# Substitutions in an antibody Fv against a Hungatella VOC family protein

The target is a VOC family protein from Hungatella.

Target sequence, possibly a single domain: MEFTPYIRFNGSCREAVEFYAKAFGAEQPKFLTFGESGENPAWPMPEEAKKLIMHTEITVKGKKLMFSDTFPGMPYEQGNHITIALMPEDEETARNIFRHLKEGGKAEMELSETAWSSCFGMVTDRYGIGWQINVLREH

Starting Fv, numbered sequentially along each chain: VH: QVQLVQSGAEVKKPGSSVKVSCKVSGGSISKRGINWVRQAPGQGLEWMGRIYAKVDFTNYAQKFQGRVTITADESTSTAYMELSSLRSEDTAVYYCARGTFIEALEIWGQGTMVTVSS VL: DIQMTQSPSSLSASVGDRVTITCQASQDIQSFLNWYQHKPGKAPNLLISDATSLQTGVPSRFSGSGSGTHFTFTISSLQPEDIATYYCQHGNFMTPVTFGQGTKLEIK

Modelled complex:
């Protein structure tokens, strides 16, 4: 069994994932749109839905993050009770990622040393997704 | 006009693996889901998994998780389903099918009979 | 996983009869339900998508209805060529696809 984050957006998926790919140094993502995945003549698709992202993903250090838009008319509510913890190998990587994620967002806690981390911070990005940055202490 | 053409029948021993191919002709493999569905003798239709090749997005039925691997080669317009650790219960006709994002499976391959016997 | 329960498991009817098959989903699936006809020696054939939408080339005697958890498939006037097993199926790109157990239709 493996757990993989699957993050939904309300129309901003392409922009958000391009932002994350840059922030994490991931390869340019490939996008599959609702329009290109197939329209059924008996179930016509609104024009605004055709460009929305049905699925995309990025891989960061061998781990996947998955993303989609929400199809128009489906429920969408953005919450703040789940965050994604990133554990970069060193402080330089942590600072670079935090700087990118903070652009247009809000540092909930600026990067600093704590009892459990040599470089810890929390940020809500411009798309409303919460991140923790955590470089674990060495022995 | 779009057709799914599968590889030929196979006879396998228990414990071995089988790899069935599904070639998409008259269309692209990359943007539509390629699903794998089987039917054992006297049984109903059973979904095994699916791939969206453009984004390498796969899903597997829980029953087959760990034994099934679905891949695609966009350059040859061919999807593959590999089932490992074969048992006699895996004797079935295996279909590939192309769907939409709501998984209405509109186009089906002709089926591949896989017989598992000692 | 979402489970699909068909009723009945088998059915005998006469040519000209109205035939009804039901499908119950274990949770609300909106209208994301499809119906298939499967004849021996052939691949399954999609008849109805999205609960009610008749596929191109499918005779008008076939129809579907329902939403949420309860769905109905109807053949208004049974023909000899309609002998087959019929399946309901739910899925979307994010979830596992599930089939009902099938309904075997025979002519009396």
């Amino acid at each position: 069994m493996e757990f993989t984050p699957y993050i939904r957006f309300n129309g901003s998926c392409r922009e958000a994932v391009e932002f994350y790919a840059k922030a994490f140094g991931a390869e340019q993502p490939k996008f599959l749109t609702f329009g290109e995945s197939g329209e059924n003549p008996a179930w016509p698709m609104p024009e605004e839905a055709k460009k929305l992202i049905m699925h995309t993903e990025i891989t960061v250090k061998g781990k996947k993050l998955m993303f989609s838009d929400t199809f128009p008319g489906m429920p969408y509510e953005q919450g703040n009770h789940i965050t994604i913890a990133l554990m970069p190998e060193d402080e330089e990587t942590a600072r670079n990622i935090f700087r990118h994620l903070k652009e247009g967002g809000k540092a909930e806690m600026e990067l600093s040393e704590t009892a459990w981390s040599s470089c810890f911070g929390m940020v809500t990005d411009r798309y409303g997704i919460g991140w923790q940055i955590n470089v674990l202490r060495e022995h | 006009q779009v057709q799914l053409v599968q590889s030929g029948a196979e006879v396998k021993k228990p414990g071995s693996s089988v790899k069935v191919s599904c070639k998409v002709s008259g269309g692209s493999i990359s943007k539509r889901g390629i699903n794998w569905v089987r039917q054992a003798p006297g049984q109903g239709l059973e979904w095994m998994g699916r791939i969206y090749a453009k984004v390498d997005f796969t899903n597997y039925a829980q029953k087959f998780q760990g034994r099934v691997t679905i891949t695609a080669d966009e350059s040859t317009s061919t999807a593959y389903m590999e089932l490992s650790s074969l048992r006699s219960e895996d004797t079935a006709v295996y279909y590939c099918a192309r769907g939409t994002f709501i998984e209405a499976l509109e186009i089906w391959g002709q089926g591949t009979m896989v017989t598992v016997s000692s | 996983d979402i489970q699909m329960t068909q009723s009945p498991s088998s059915l005998s009817a006469s040519v000209g009869d109205r035939v009804t098959i039901t499908c119950q989903a274990s949770q609300d699936i909106q209208s994301f339900l499809n119906w298939y006809q499967h004849k021996p020696g052939k691949a399954p054939n999609l008849l109805i998508s999205d609960a009610t939408s008749l596929q191109t080339g499918v005779p008008s005697r076939f129809s579907g209805s329902g939403s949420g958890t309860h769905f109905t498939f109807t053949i208004s006037s049974l023909q000899p060529e309609d002998i087959a097993t019929y399946y309901c199926q739910h899925g979307n790109f994010m979830t596992p696809v599930t089939f009902g157990q099938g309904t075997k239709l025979e002519i009396k």

All structures and outcomes here come from computation, and none reflects a measured affinity.

## Trial 1: light-chain S49R + S53A

With light-chain S49R + S53A, predicted affinity falls. Framework Ser49 has no consistent target contact, and CDR-L2 Ser53 only grazes target Ala42. The variant cannot be placed reliably on the target, and those sparse contacts explain little, though arginine may be too bulky here. The starting design remains the baseline.

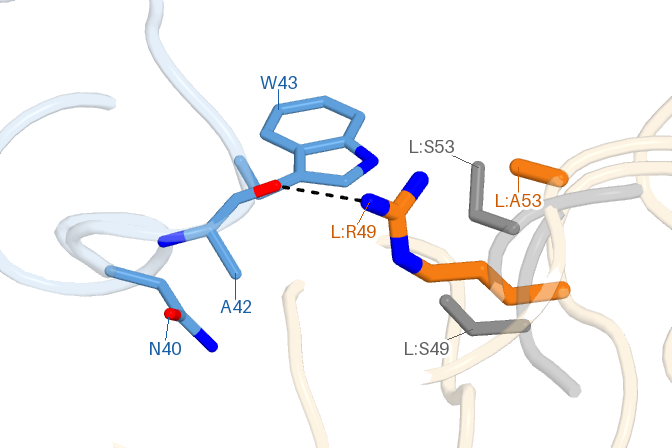
Light-chain S49R + S53A near target Asn40, Ala42 and Trp43, with old side chains in gray, new ones in orange and target residues in blue. Dashes in these pictures mark polar contacts in a single prediction; only those that persist from model to model count as bonds in the text.

## Trial 2: heavy-chain V55D

Heavy-chain V55D is predicted to be deleterious. In CDR-H2, Val55 nestles against target Lys30, Phe31, Leu32 and His55. The variant's binding mode is uncertain, but burying a carboxylate among partly hydrophobic neighbors probably costs more than the nearby lysine can repay.

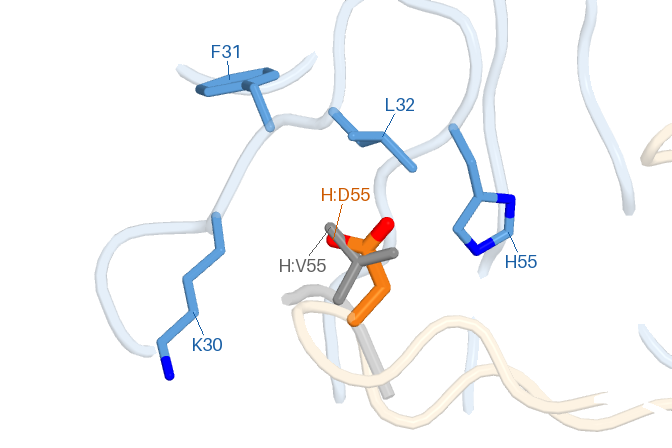
Heavy-chain V55D overlaid on the baseline pose, beside target Lys30, Phe31, Leu32 and His55.

## Trial 3: heavy-chain R32N + F57R

Heavy-chain R32N + F57R decreases predicted affinity. CDR-H1 Arg32 rests against target Ser37 and hydrogen-bonds to its backbone, while CDR-H2 Phe57 contacts target Tyr6, His55 and Met66. No dependable structure emerges for the variant. Asparagine may lack the reach, or arginine may be a poor substitute for aromatic packing.

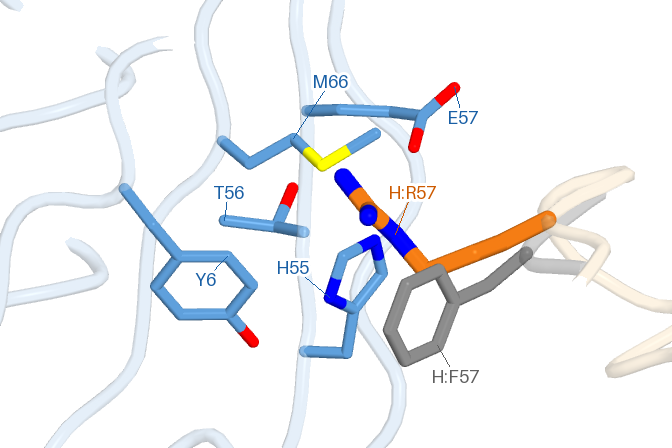
Heavy-chain F57R overlaid on the baseline pose, near target Tyr6, His55, Glu57 and Met66.

## Trial 4: heavy-chain K54R + G99E

Pairing heavy-chain K54R + G99E lowers predicted affinity. CDR-H2 Lys54 forms a salt bridge with target Glu36 and a hydrogen bond to the backbone of target Phe31. CDR-H3 Gly99 just brushes target Ser37. The new contacts are unresolved, but arginine's broader head could disturb the polar geometry, and glutamate could crowd the space glycine leaves.

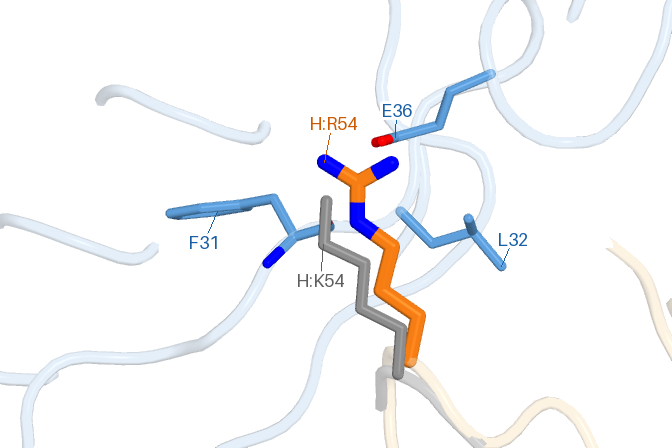
Heavy-chain K54R superimposed on the baseline pose, with target Phe31, Leu32 and Glu36.

## Trial 5: heavy-chain R32P + Y52M

For heavy-chain R32P + Y52M, predicted affinity decreases. The pair removes the arginine that engages target Ser37 and the CDR-H2 ring that lies against target Leu32 and Met54. With no trustworthy model of the variant, both a proline-distorted loop and looser packing by methionine remain plausible causes.

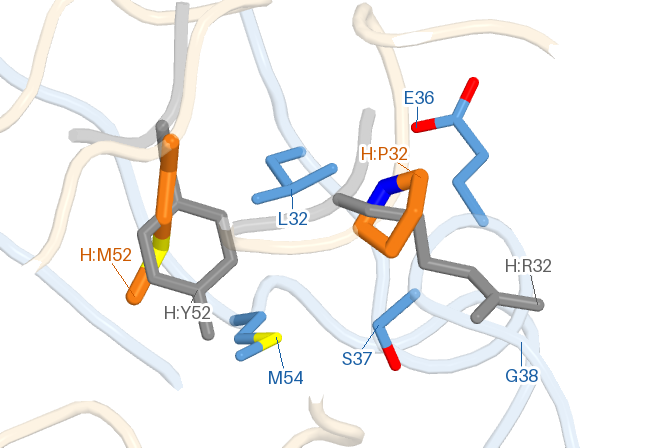
Heavy-chain R32P + Y52M with target Leu32, Glu36, Ser37, Gly38 and Met54.

## Trial 6: light-chain N92Y

With light-chain N92Y, predicted affinity rises. CDR-L3 Asn92 makes no lasting target contact, whereas tyrosine reaches target Met74. Light-chain Met94 also gains a contact with target Arg8. The larger aromatic side chain likely turns an idle position into useful packing surface. This design becomes the baseline.

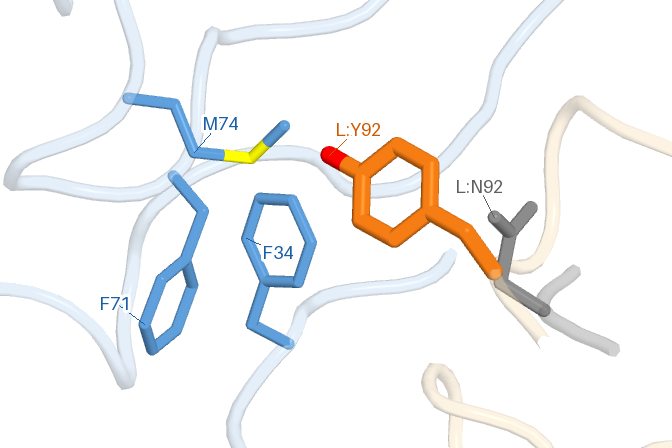
Light-chain N92Y with target Phe34, Phe71 and Met74.

## Trial 7: light-chain F32H + L54N

Light-chain F32H + L54N is predicted to be strongly deleterious. CDR-L1 Phe32 leans on target Met74, while CDR-L2 Leu54 hardly meets target Ala42. The variant has no convincing placement. Both replacements are more polar, so they might weaken packing against the methionine or within the antibody itself.

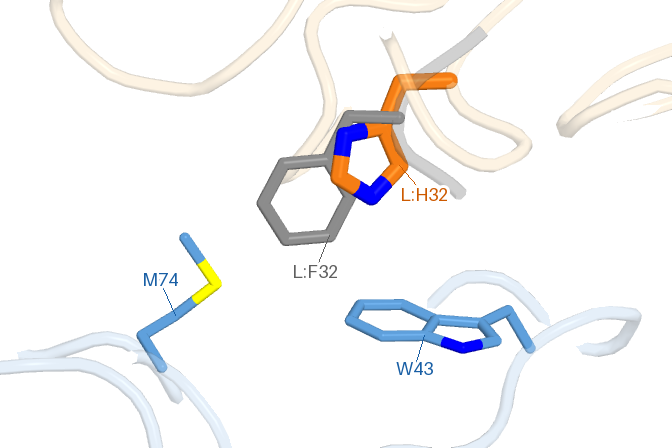
Light-chain F32H beside target Trp43 and Met74.

## Trial 8: heavy-chain T100N + E106D

Heavy-chain T100N + E106D increases predicted affinity. Both positions lie in CDR-H3. Asn100 touches target Gly38 as threonine does, while the shorter Asp106 loses glutamate's hydrogen bond to target Asn40. Heavy-chain Phe101 also loses contact with target Gly38. These contacts do not explain the gain. Both substitutions join the baseline.

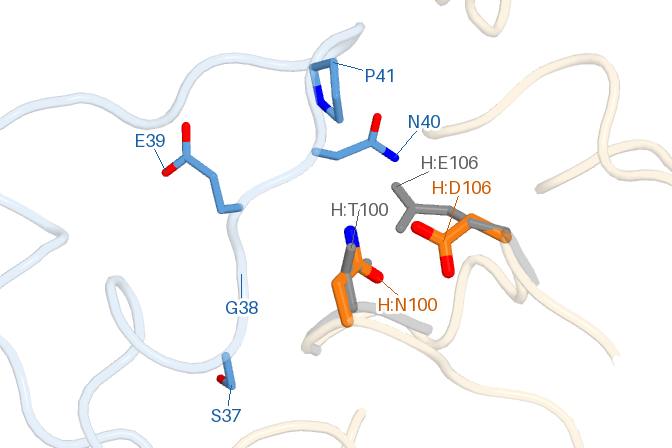
Heavy-chain T100N + E106D alongside target Ser37 through Pro41.

## Trial 9: heavy-chain R32H + F101M

With heavy-chain R32H + F101M, predicted affinity falls sharply. In the baseline, Arg32 contacts target Ser37 and hydrogen-bonds to the backbone of target Glu39. CDR-H3 Phe101 occupies a hydrophobic patch formed by target Phe34, Trp43, Met45, Met54 and Phe71. The variant's pose is unclear. Methionine may fill the patch less well without offering anything in return, and histidine may miss the backbone bond.

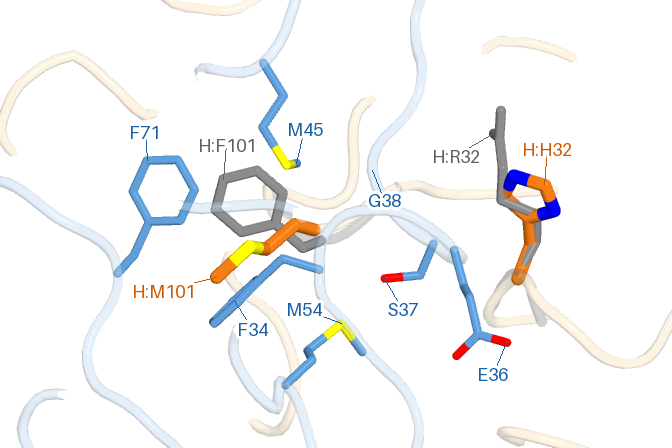
Heavy-chain R32H + F101M overlaid on the baseline pose, near target Phe34, Ser37, Met45, Met54 and Phe71.

## Trial 10: heavy-chain R32G + light-chain F93L

Heavy-chain R32G + light-chain F93L is predicted to be deleterious. Gly32 trades arginine's contacts for a backbone-to-backbone hydrogen bond with target Glu36. In CDR-L3, Leu93 keeps phenylalanine's contacts with target Phe34 and Met54 but loses target Ser68.

Heavy-chain Lys31 also loses its packing and its salt bridge to target Glu36. Such losses apparently outweigh the gains elsewhere, which include a salt bridge between heavy-chain Glu74 and target Lys30.

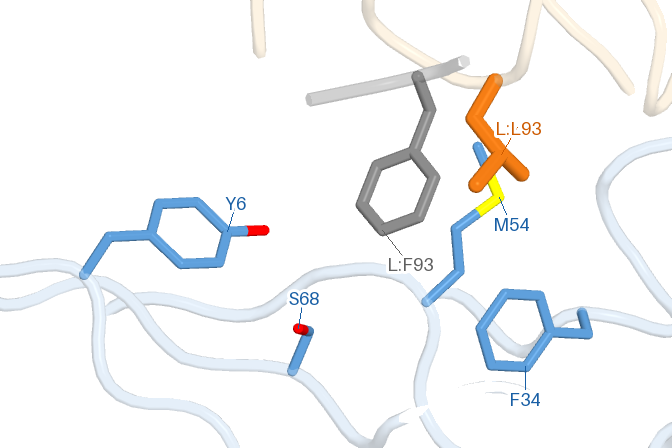
Light-chain F93L with target Tyr6, Phe34, Met54 and Ser68.

## Trial 11: heavy-chain K31T + F101S

Heavy-chain K31T + F101S is predicted to be beneficial. In CDR-H1, Thr31 keeps lysine's packing against target Leu32 and Glu36, and swaps the salt bridge for a hydrogen bond to the Glu36 backbone. Ser101 gives up the hydrophobic patch except for target Trp43. It hydrogen-bonds to the backbone of target Asn40, and its own backbone pairs with that of target Gly38.

Heavy-chain Asn100 and Ile102 now engage target Asn40 too, while heavy-chain Arg32, heavy-chain Phe57 and light-chain Phe32 lose some packing. A small residue may let CDR-H3 settle closer to the target loop, although neither substitution is tested alone. Both carry forward.

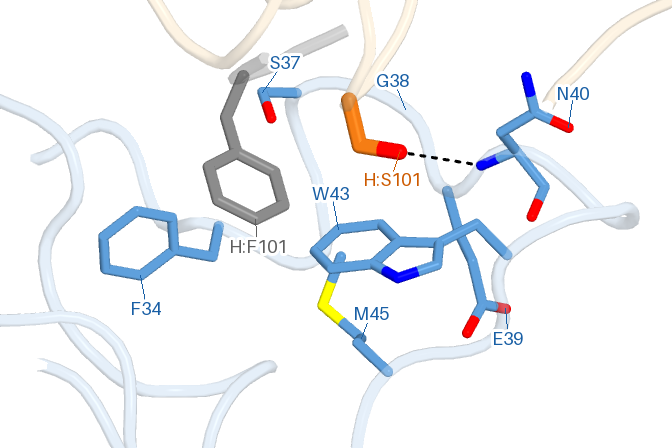
Heavy-chain F101S with target Phe34, Gly38, Asn40, Trp43 and Met45.

## Trial 12: heavy-chain S101F + light-chain M94E

Combining heavy-chain S101F + light-chain M94E decreases predicted affinity. Phe101 regains the hydrophobic patch, but serine's hydrogen bonds disappear, along with the contacts of heavy-chain Asn100 and Ile102 with target Asn40. In CDR-L3, Glu94 exchanges methionine's contacts with target Met54 and His55 for packing against target Tyr6 and a hydrogen bond to target Ser68. The result fits a role for the CDR-H3 loop contacts, though the added charge could also be responsible.

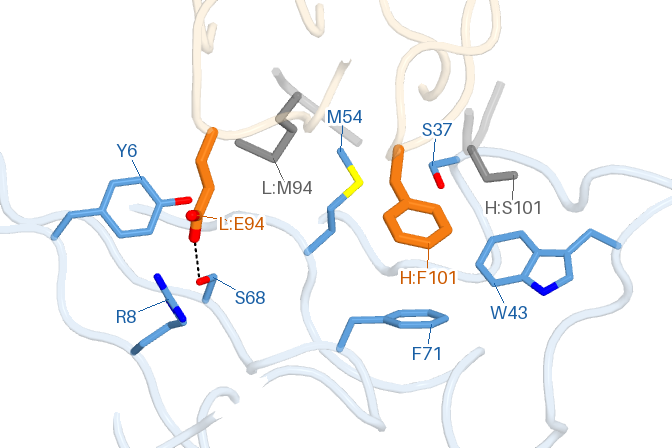
Heavy-chain S101F + light-chain M94E near target Tyr6, Trp43, Met54, Ser68 and Phe71.

## Trial 13: light-chain D50N

Light-chain D50N is predicted to be roughly neutral. At this CDR-L2 position, both side chains sit against target Ala42 and Trp43, and asparagine adds a hydrogen bond to the Ala42 backbone. Shape may matter more than charge here. The baseline keeps Asp50.

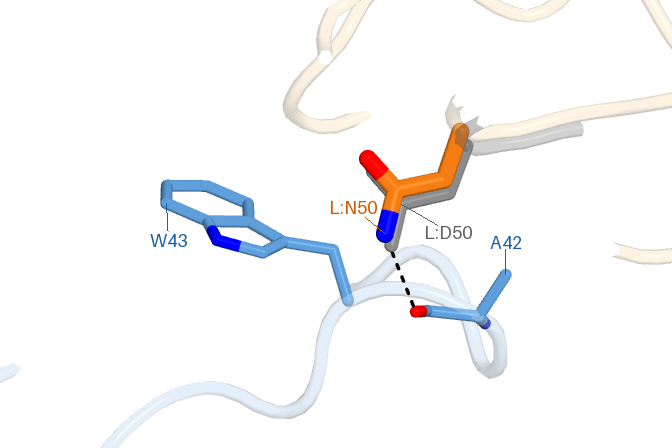
Light-chain D50N beside target Ala42 and Trp43.

## Trial 14: light-chain Y92A

With light-chain Y92A, predicted affinity falls. In this baseline, Tyr92 lies against target Trp43, whereas alanine makes no persistent contact. Heavy-chain Ser101 also loses target Trp43, light-chain Ser49 loses its hydrogen bond to target Asn40, and light-chain Asp50 loses target Ala42. The ring therefore seems to support neighboring contacts as well as its own. Tyr92 stays.

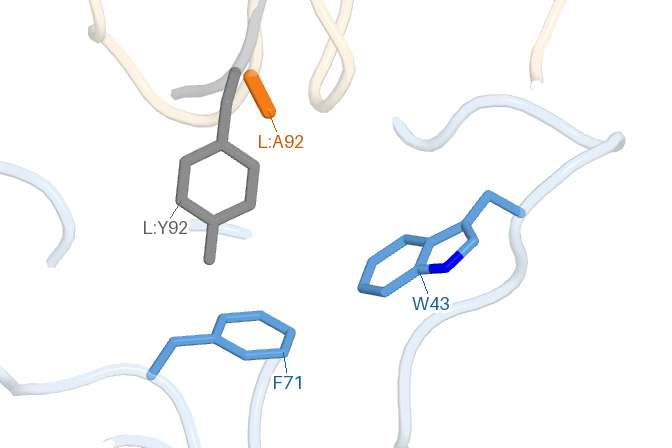
Light-chain Y92A beside target Trp43 and Phe71.

## The resulting design

The best design carries light-chain N92Y and heavy-chain K31T + T100N + F101S + E106D. Its predicted affinity is far higher than the starting design's, and its interface is modelled with confidence.

Final sequence: VH: QVQLVQSGAEVKKPGSSVKVSCKVSGGSISTRGINWVRQAPGQGLEWMGRIYAKVDFTNYAQKFQGRVTITADESTSTAYMELSSLRSEDTAVYYCARGNSIEALDIWGQGTMVTVSS VL: DIQMTQSPSSLSASVGDRVTITCQASQDIQSFLNWYQHKPGKAPNLLISDATSLQTGVPSRFSGSGSGTHFTFTISSLQPEDIATYYCQHGYFMTPVTFGQGTKLEIK

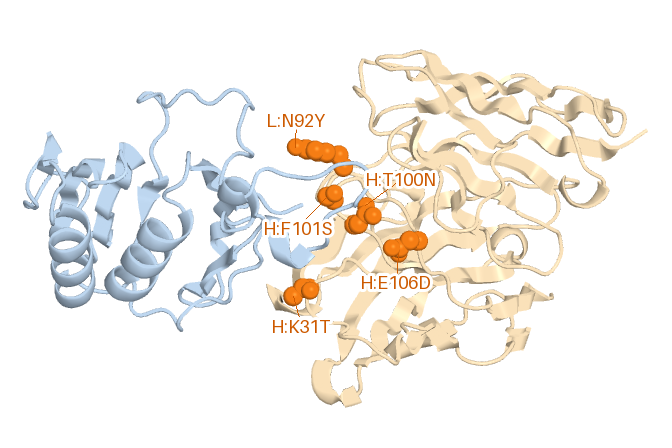
The final complex, with the target in pale blue, the binder in pale orange and side chains that differ from the start as orange spheres.

## What this target wants from a binder

The predictions favor light-chain aromatics around target Trp43. Light-chain Tyr92 has the clearest support, outperforming both asparagine and alanine in single substitutions. In the final model, light-chain Phe32 also meets that tryptophan, and light-chain Phe93 covers the hydrophobic patch first occupied by heavy-chain Phe101. Light-chain position 50 accepts aspartate or asparagine.

Along target Gly38 to Asn40, they favor compact polar residues: heavy-chain Asn100 and Ser101 supply hydrogen bonds, with Ile102 packing alongside. Nearby, heavy-chain Thr31 and Arg32 hydrogen-bond to the target backbone. In CDR-H2, the favored arrangement combines packing by Tyr52, Val55 and Phe57 with a salt bridge from Lys54 to target Glu36.

The predictions argue against aspartate at heavy-chain position 55 and against trimming light-chain Tyr92. More tentatively, since the evidence comes from pairs, they disfavor replacing heavy-chain Arg32, or putting polar or charged residues in place of heavy-chain Phe57, light-chain Phe32 or light-chain Met94.